Substitutions in an antibody Fv modeled against a Pseudomonas DUF6957 family protein

The target is a DUF6957 family protein from Pseudomonas.

Target sequence: MSQRFPQKPYCLIRDWTIFHIEVTADELSKVHATGQLPMVVFAHSVAEDSQGRFERGDWVRSTMCTSFNEGVLFETRNTVYALIGPGHEQPATLKEVFSFC

Starting Fv, numbered sequentially along each chain: VH: QVQLQQSGPRLVRPSQTLSLTCAISGDSINSDIQIWSWIRQSPSRGLEWLGRTWEVQSSFNDYAVSVKSRITVNPDTSRNQFTLQLNSVTPEDTALYYCAREPVKEEPSRGPYFDYWGQGTLVTVSS VL: QSALTQPASVSGSPGQSITISCTGTSSDGVNINYVNWYQQHPDKAPKVLLYEVSKRASGVSSRFSGSKSGNTASLTISGLQAEDQADYHCSSIDSDLRVVFGGGTKLTVL

Computed backbone of the complex, before any changes:
Amino acid sequence: MSQRFPQKPYCLIRDWTIFHIEVTADELSKVHATGQLPMVVFAHSVAEDSQGRFERGDWVRSTMCTSFNEGVLFETRNTVYALIGPGHEQPATLKEVFSFC
Amino acid sequence: QVQLQQSGPRLVRPSQTLSLTCAISGDSINSDIQIWSWIRQSPSRGLEWLGRTWEVQSSFNDYAVSVKSRITVNPDTSRNQFTLQLNSVTPEDTALYYCAREPVKEEPSRGPYFDYWGQGTLVTVSS
Amino acid sequence: QSALTQPASVSGSPGQSITISCTGTSSDGVNINYVNWYQQHPDKAPKVLLYEVSKRASGVSSRFSGSKSGNTASLTISGLQAEDQADYHCSSIDSDLRVVFGGGTKLTVL
Repeated sequence: MSQRFPQKPYCLIRDWTIFHIEVTADELSKVHATGQLPMVVFAHSVAEDSQGRFERGDWVRSTMCTSFNEGVLFETRNTVYALIGPGHEQPATLKEVFSFC
Repeated sequence: QVQLQQSGPRLVRPSQTLSLTCAISGDSINSDIQIWSWIRQSPSRGLEWLGRTWEVQSSFNDYAVSVKSRITVNPDTSRNQFTLQLNSVTPEDTALYYCAREPVKEEPSRGPYFDYWGQGTLVTVSS
Repeated sequence: QSALTQPASVSGSPGQSITISCTGTSSDGVNINYVNWYQQHPDKAPKVLLYEVSKRASGVSSRFSGSKSGNTASLTISGLQAEDQADYHCSSIDSDLRVVFGGGTKLTVL
């Protein structure tokens, strides 16, 4: 009955911040229509990436969240980010999030 | 595989509005937080980035300082395309116009680059 | 005037290595860590070669390599071939995430 699906990449991250994107009601409707949440995670340190897209110690910024499970698994369309150790959450605009370089 | 197909007029008179359309196949403008840009090229200025659209939050579109008072870039999710409108054109707006994709979800990129480009549209602004 | 400066032209013979520079100014806030390189053949759209200074795009030959020092990024093409004759553009971002392109460099293979 159950079919085996291709395994989604994972990325273990430390020193992370979840940004809650400030959106209007109309903007929130657009985000929800794509099956997403207005959240992006940033991390100062990658501990491990299953596909070698990031090296240990690299910073990373995710795409928008598709689900956030038990405060530990931050999932996007392309990656499951496992949140390791302590972190923060704060509001931000999209422009502020994409200014982290 | 993503393909960008451009359309629009090739001759525009001064003071009018230049309007170009970029049609996307192999990806959907409404499927994710994709970023789509317009870039133009002329002998005198080389490549010049004009602006980008965030399809979810277009009030935060970014535009080049040189054109920000005259430009609008809009997604059209129902037609899987996005548009450029440049108002009050002058002969200095004569250029080869490109649309391009700034990838967000395909690579672990931390800065903008353009992986897919349209074929280019030469627009002449002349009386 | 562009905030990224490239030489107008460079030339080399087949089999040689050549380097194209892309220099930012500190006053313009250009982030040299995010320099990208594009190759453009006549009548074609640009094609990305390198991003983030030194990372090769998919399918790009290892003959193309990138580096930086100070406010200058460099594209090096080793083992120069006739098909490398093209225009080369660098780009990066400013502090407001606006994209800046260099003026372009015409590479002639002799």

All structures and binding outcomes are predictions from modeled complexes of target and antibody, not measurements.

The first trial makes heavy-chain E107G in CDR-H3, where the glutamate has no stable target contact. Set against the starting sequence, the variant is predicted to be a far stronger binder and becomes the parent sequence. G107 forms a backbone-to-backbone hydrogen bond with target loop residue R61, and heavy-chain S31 replaces D32 in bonding to target Q36. Glycine's small size and flexibility probably let the main chains meet.

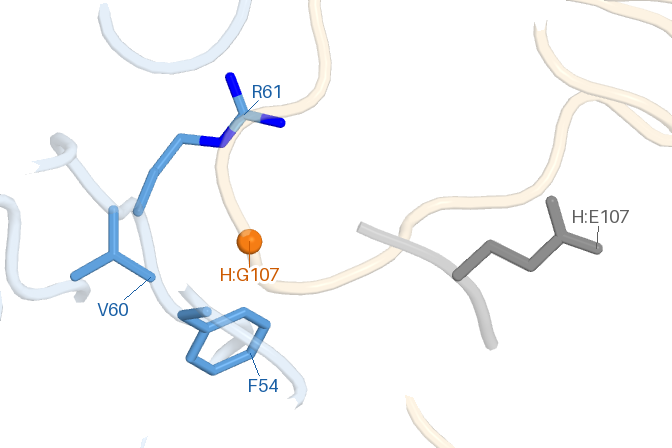
Heavy-chain E107G is shown with the old side chain in gray, the new residue in orange and target F54, V60 and R61 in blue. The close-ups each come from a single predicted structure, whose polar contacts are dashed; the discussion ignores those that don't recur across predictions.

Heavy-chain G107N puts a small polar side chain on the residue bonded to target R61. With this substitution, predicted binding is much poorer. N107 only grazes target W59 and C101 and the R61 bond disappears, suggesting that a side chain obstructs the backbone's approach.

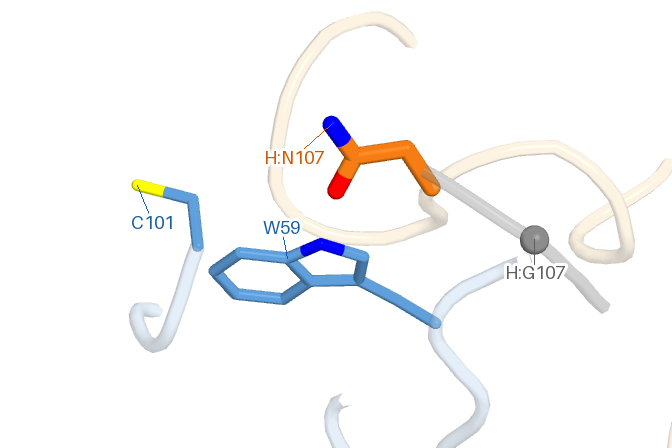
Heavy-chain G107N is shown with target W59 and C101.

Heavy-chain E106Y replaces a CDR-H3 glutamate that forms a salt bridge with target R53, lies against F54 and S62, and hydrogen-bonds to strand residues T76, T79 and Y81. The computed verdict is a severely impaired binder. The variant cannot be placed reliably, so its contacts are unknown. A bulky, neutral ring presumably cannot replace a carboxylate held among an arginine and hydroxyl groups.

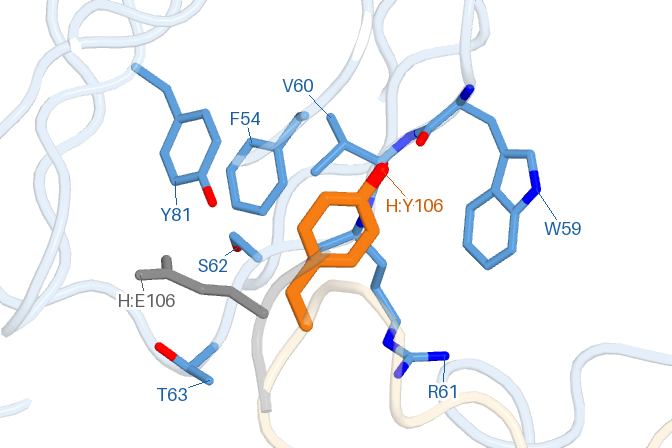
Heavy-chain E106Y is overlaid on the parent pose near target F54, R61, S62 and Y81.

Heavy-chain I29D introduces a charge at a CDR-H1 position with no persistent target contact. Relative to the parent sequence, the variant is modeled as an equivalent binder and is not retained. D29 also stays clear of the target, which may explain the tolerance.

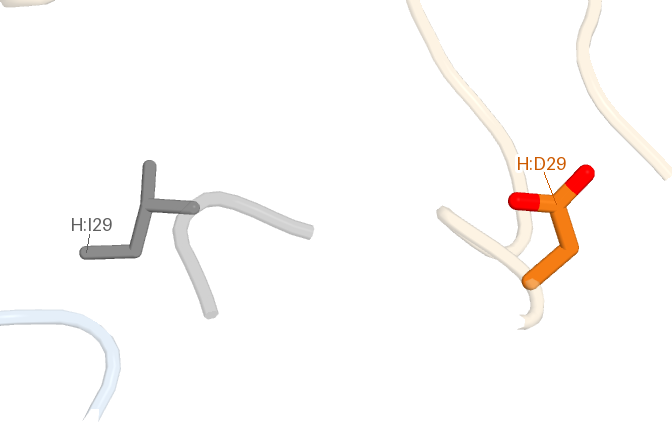
Heavy-chain I29D is shown with no target residue close enough to draw.

Heavy-chain G107L exchanges the glycine bonded to target R61 for a branched hydrophobic residue. Binding is expected to be much poorer if this substitution is made. L107 rests against target W59, but the pose shifts and the R61 bond is lost. Glutamate, asparagine and leucine all lack this bond despite their different chemistry, which points to a need for glycine itself.

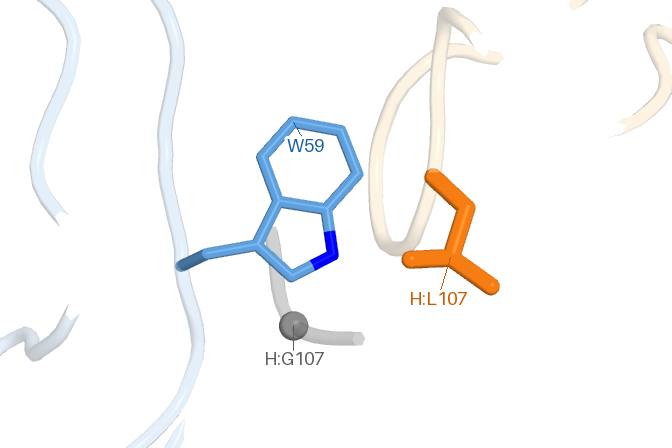
Heavy-chain G107L is shown with target W59.

Heavy-chain E106K reverses the charge of the residue that engages target R53, T76, T79 and Y81. The prediction is a greatly impaired binder. No dependable pose emerges, but lysine would likely repel R53 and cannot accept hydrogen bonds from the hydroxyls. Together with the tyrosine result, this suggests that the site depends on the carboxylate.

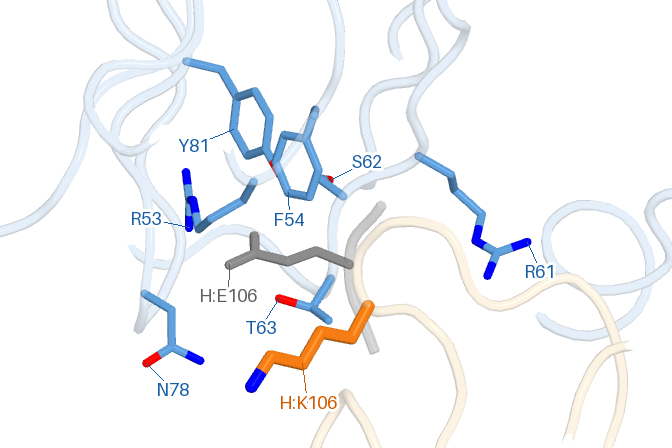
Heavy-chain E106K is overlaid on the parent pose near target R53, F54, S62 and Y81.

Heavy-chain V104I slightly enlarges a CDR-H3 side chain that sits against target helix residue F98. The variant is predicted to bind about as well as the parent sequence, which stays in place. I104 keeps the F98 contact, so either branched side chain appears sufficient.

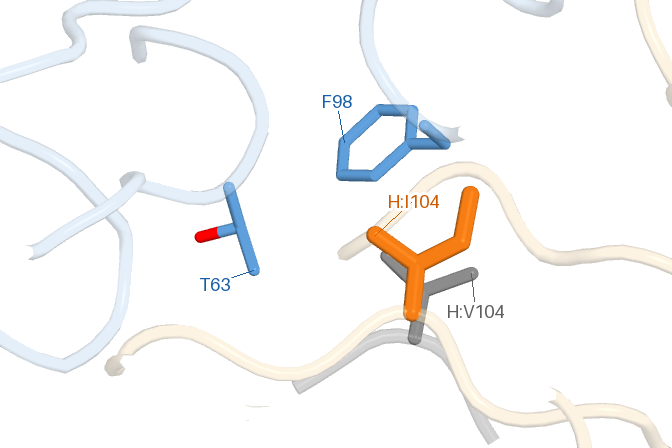
Heavy-chain V104I is shown with target T63 and F98.

Light-chain D96E lengthens an acidic CDR-L3 residue in marginal contact with target K95. With this change, modeled binding is comparable, and it is not carried forward. E96 still only brushes K95, so the extra reach apparently yields no stable salt bridge.

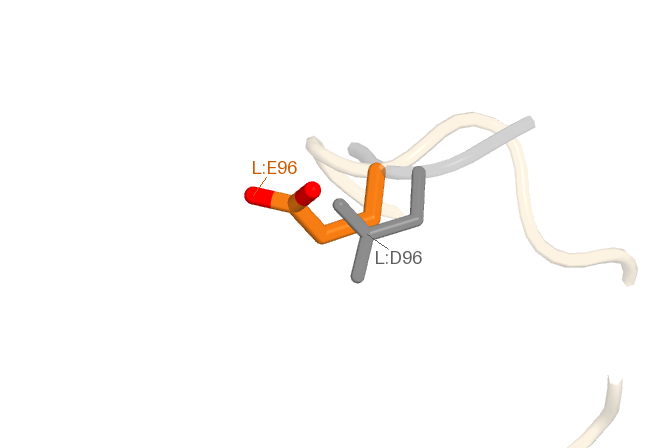
Light-chain D96E is shown with no target residue close enough to draw.

Heavy-chain P112F places an aromatic ring in CDR-H3, where the proline makes no lasting target contact. The computed verdict is a greatly improved binder, and the variant becomes the parent sequence. F112 settles against target F98, which heavy-chain W54 and V104 also contact. Fuller burial of this hydrophobic residue is a likely reason, although removing proline may also relax the loop.

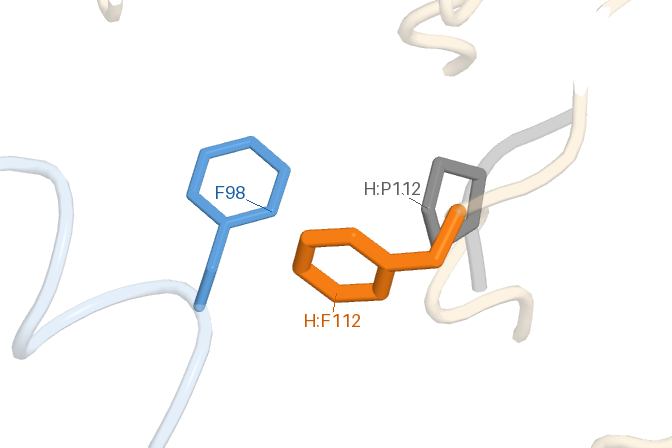
Heavy-chain P112F is shown with target F98.

Heavy-chain F60L replaces a CDR-H2 ring lying against target T93 with a smaller aliphatic group. Compared with the parent sequence, the variant is a weaker binder in the prediction. L60 still meets T93, but contacts rearrange elsewhere: heavy-chain I33 leaves target T63 and heavy-chain E106 loses its bond to target T76, while heavy-chain S31 and V56 gain contacts. The broader ring may seat the antibody better.

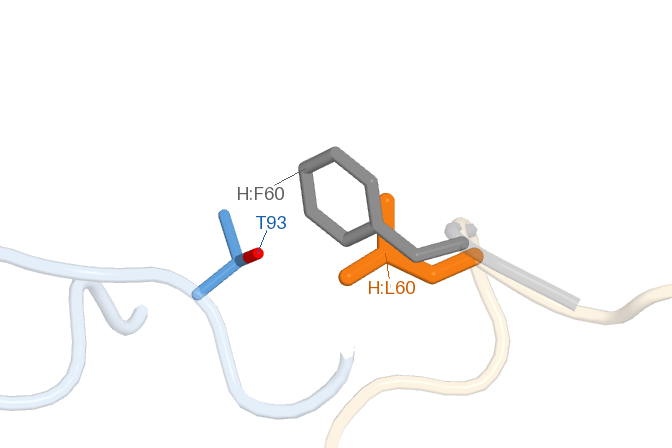
Heavy-chain F60L is shown with target T93.

Heavy-chain E55P constrains the CDR-H2 backbone at a residue that only skims target helix residue K30. Binding is expected to be comparable with this substitution, and the parent sequence keeps E55. P55 has no stable target contact, and heavy-chain Q57 loses its bond to target E27. New packing of heavy-chain D32 and V56 against target M64 may offset the loss.

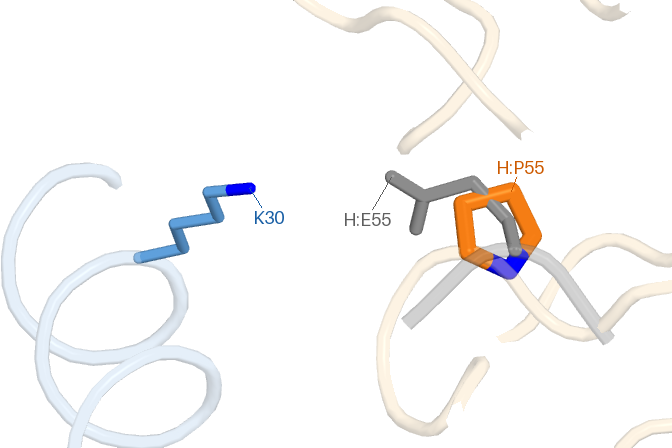
Heavy-chain E55P is shown with target K30.

Heavy-chain Q57H alters a CDR-H2 glutamine that hydrogen-bonds to target E27 and the backbone of E22 and L94, while resting against E27 and L94. The prediction is an improved binder, which becomes the parent sequence. H57 gives up those bonds and lies against target M64 and L94. Heavy-chain E55 gains a salt bridge and a backbone hydrogen bond with target K30, and heavy-chain D32 regains target Q36, although heavy-chain I33 loses its packing. The benefit may come from the ring's fit to a nonpolar patch, the neighboring polar contacts, or both.

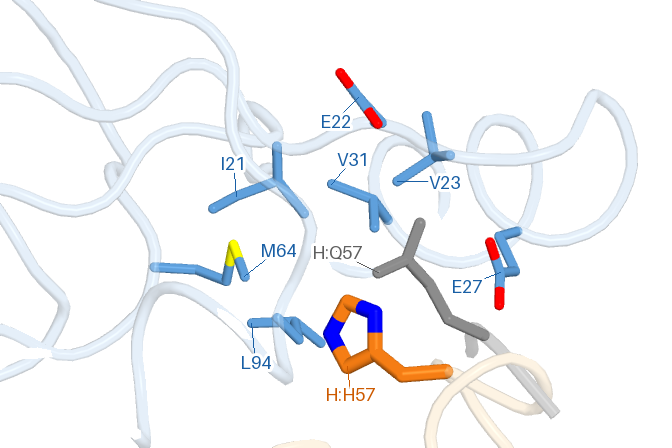
Heavy-chain Q57H is shown with target residues including E22, E27, M64 and L94.

Heavy-chain W54Y substitutes a smaller, more polar aromatic for the CDR-H2 tryptophan that covers target helix residues L94 and F98. Against the parent sequence, the variant is modeled as a far weaker binder. Y54 keeps both partners and adds target K95, so the contacts alone do not explain the loss. The larger indole may shield this hydrophobic surface more completely.

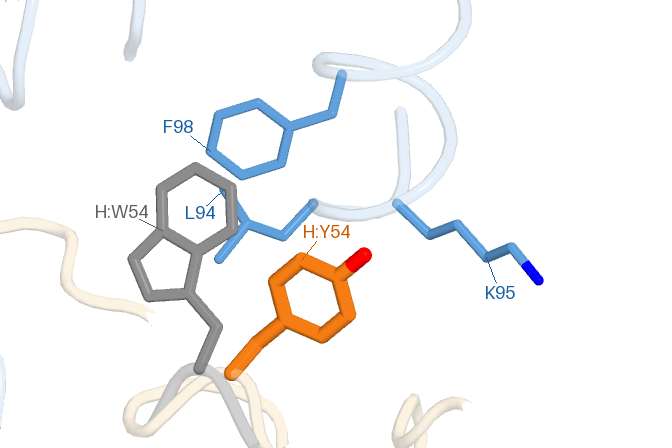
Heavy-chain W54Y is shown with target L94, K95 and F98.

Heavy-chain E55D shortens the acidic side chain now paired with target K30. If it is made, predicted binding is much poorer. D55 loses K30, the pose shifts, and heavy-chain H57 moves from target M64 and L94 to T34. Aspartate is probably too short to maintain the salt bridge in the parent pose. The earlier tolerance of proline fits this reading, since that parent had no such bridge to lose.

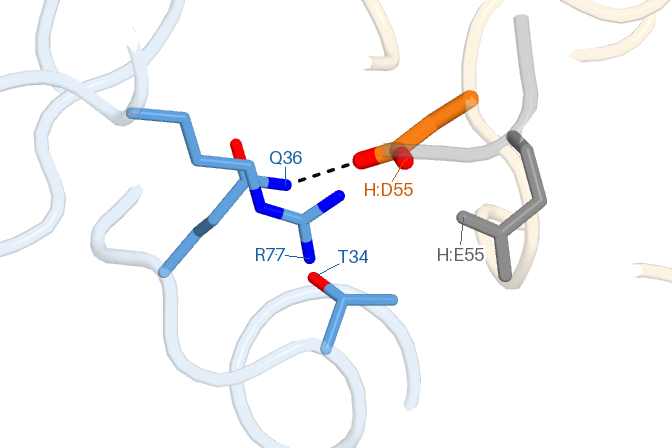
Heavy-chain E55D is shown with target T34, Q36 and R77.

Light-chain Y34G removes a CDR-L1 side chain that hydrogen-bonds to the backbone of target F98. The computed verdict is an equivalent binder, and the substitution is not kept. G34 makes no stable contact, while heavy-chain R110 gains a backbone hydrogen bond to target R61. The tyrosine's bond may contribute little, or the new bond may compensate.

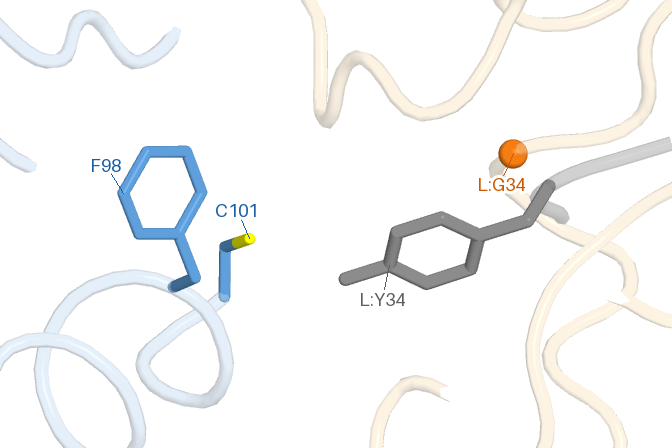
Light-chain Y34G is shown with target F98 and C101.

The best design overall carries heavy-chain Q57H, E107G and P112F with an unchanged light chain. It is predicted to bind far better than the starting Fv, and its interface is modeled with confidence.

Final Fv: VH: QVQLQQSGPRLVRPSQTLSLTCAISGDSINSDIQIWSWIRQSPSRGLEWLGRTWEVHSSFNDYAVSVKSRITVNPDTSRNQFTLQLNSVTPEDTALYYCAREPVKEGPSRGFYFDYWGQGTLVTVSS VL: QSALTQPASVSGSPGQSITISCTGTSSDGVNINYVNWYQQHPDKAPKVLLYEVSKRASGVSSRFSGSKSGNTASLTISGLQAEDQADYHCSSIDSDLRVVFGGGTKLTVL

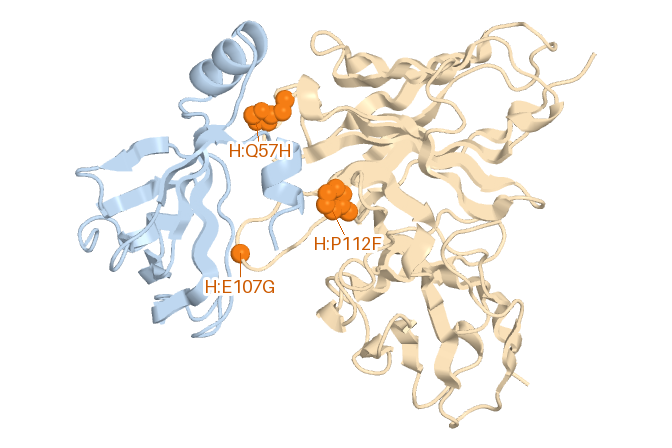
The final complex is shown with the target in pale blue, the antibody in pale orange and the side chains that differ from the start as orange spheres.

The predictions favor a binder that engages this target mainly through CDR-H3 and CDR-H2. At the polar site formed by target R53, T79 and Y81, they favor glutamate at heavy-chain 106, followed by glycine at 107 to pair with the target R61 backbone. The target helix bearing L94 and F98 is best matched by large aromatics, namely heavy-chain W54, F60 and F112, with valine or isoleucine at 104. Histidine is preferred at heavy-chain 57, against target M64 and L94, together with a glutamate at heavy-chain 55 long enough to reach target K30. Heavy-chain 29 and light-chain 34 and 96 tolerate the substitutions tried without predicted gain. The changes to avoid, all in the heavy chain, are removing the carboxylate at 106, adding a side chain at 107, shrinking the aromatics at 54 or 60, and shortening E55 once it is paired with the target lysine.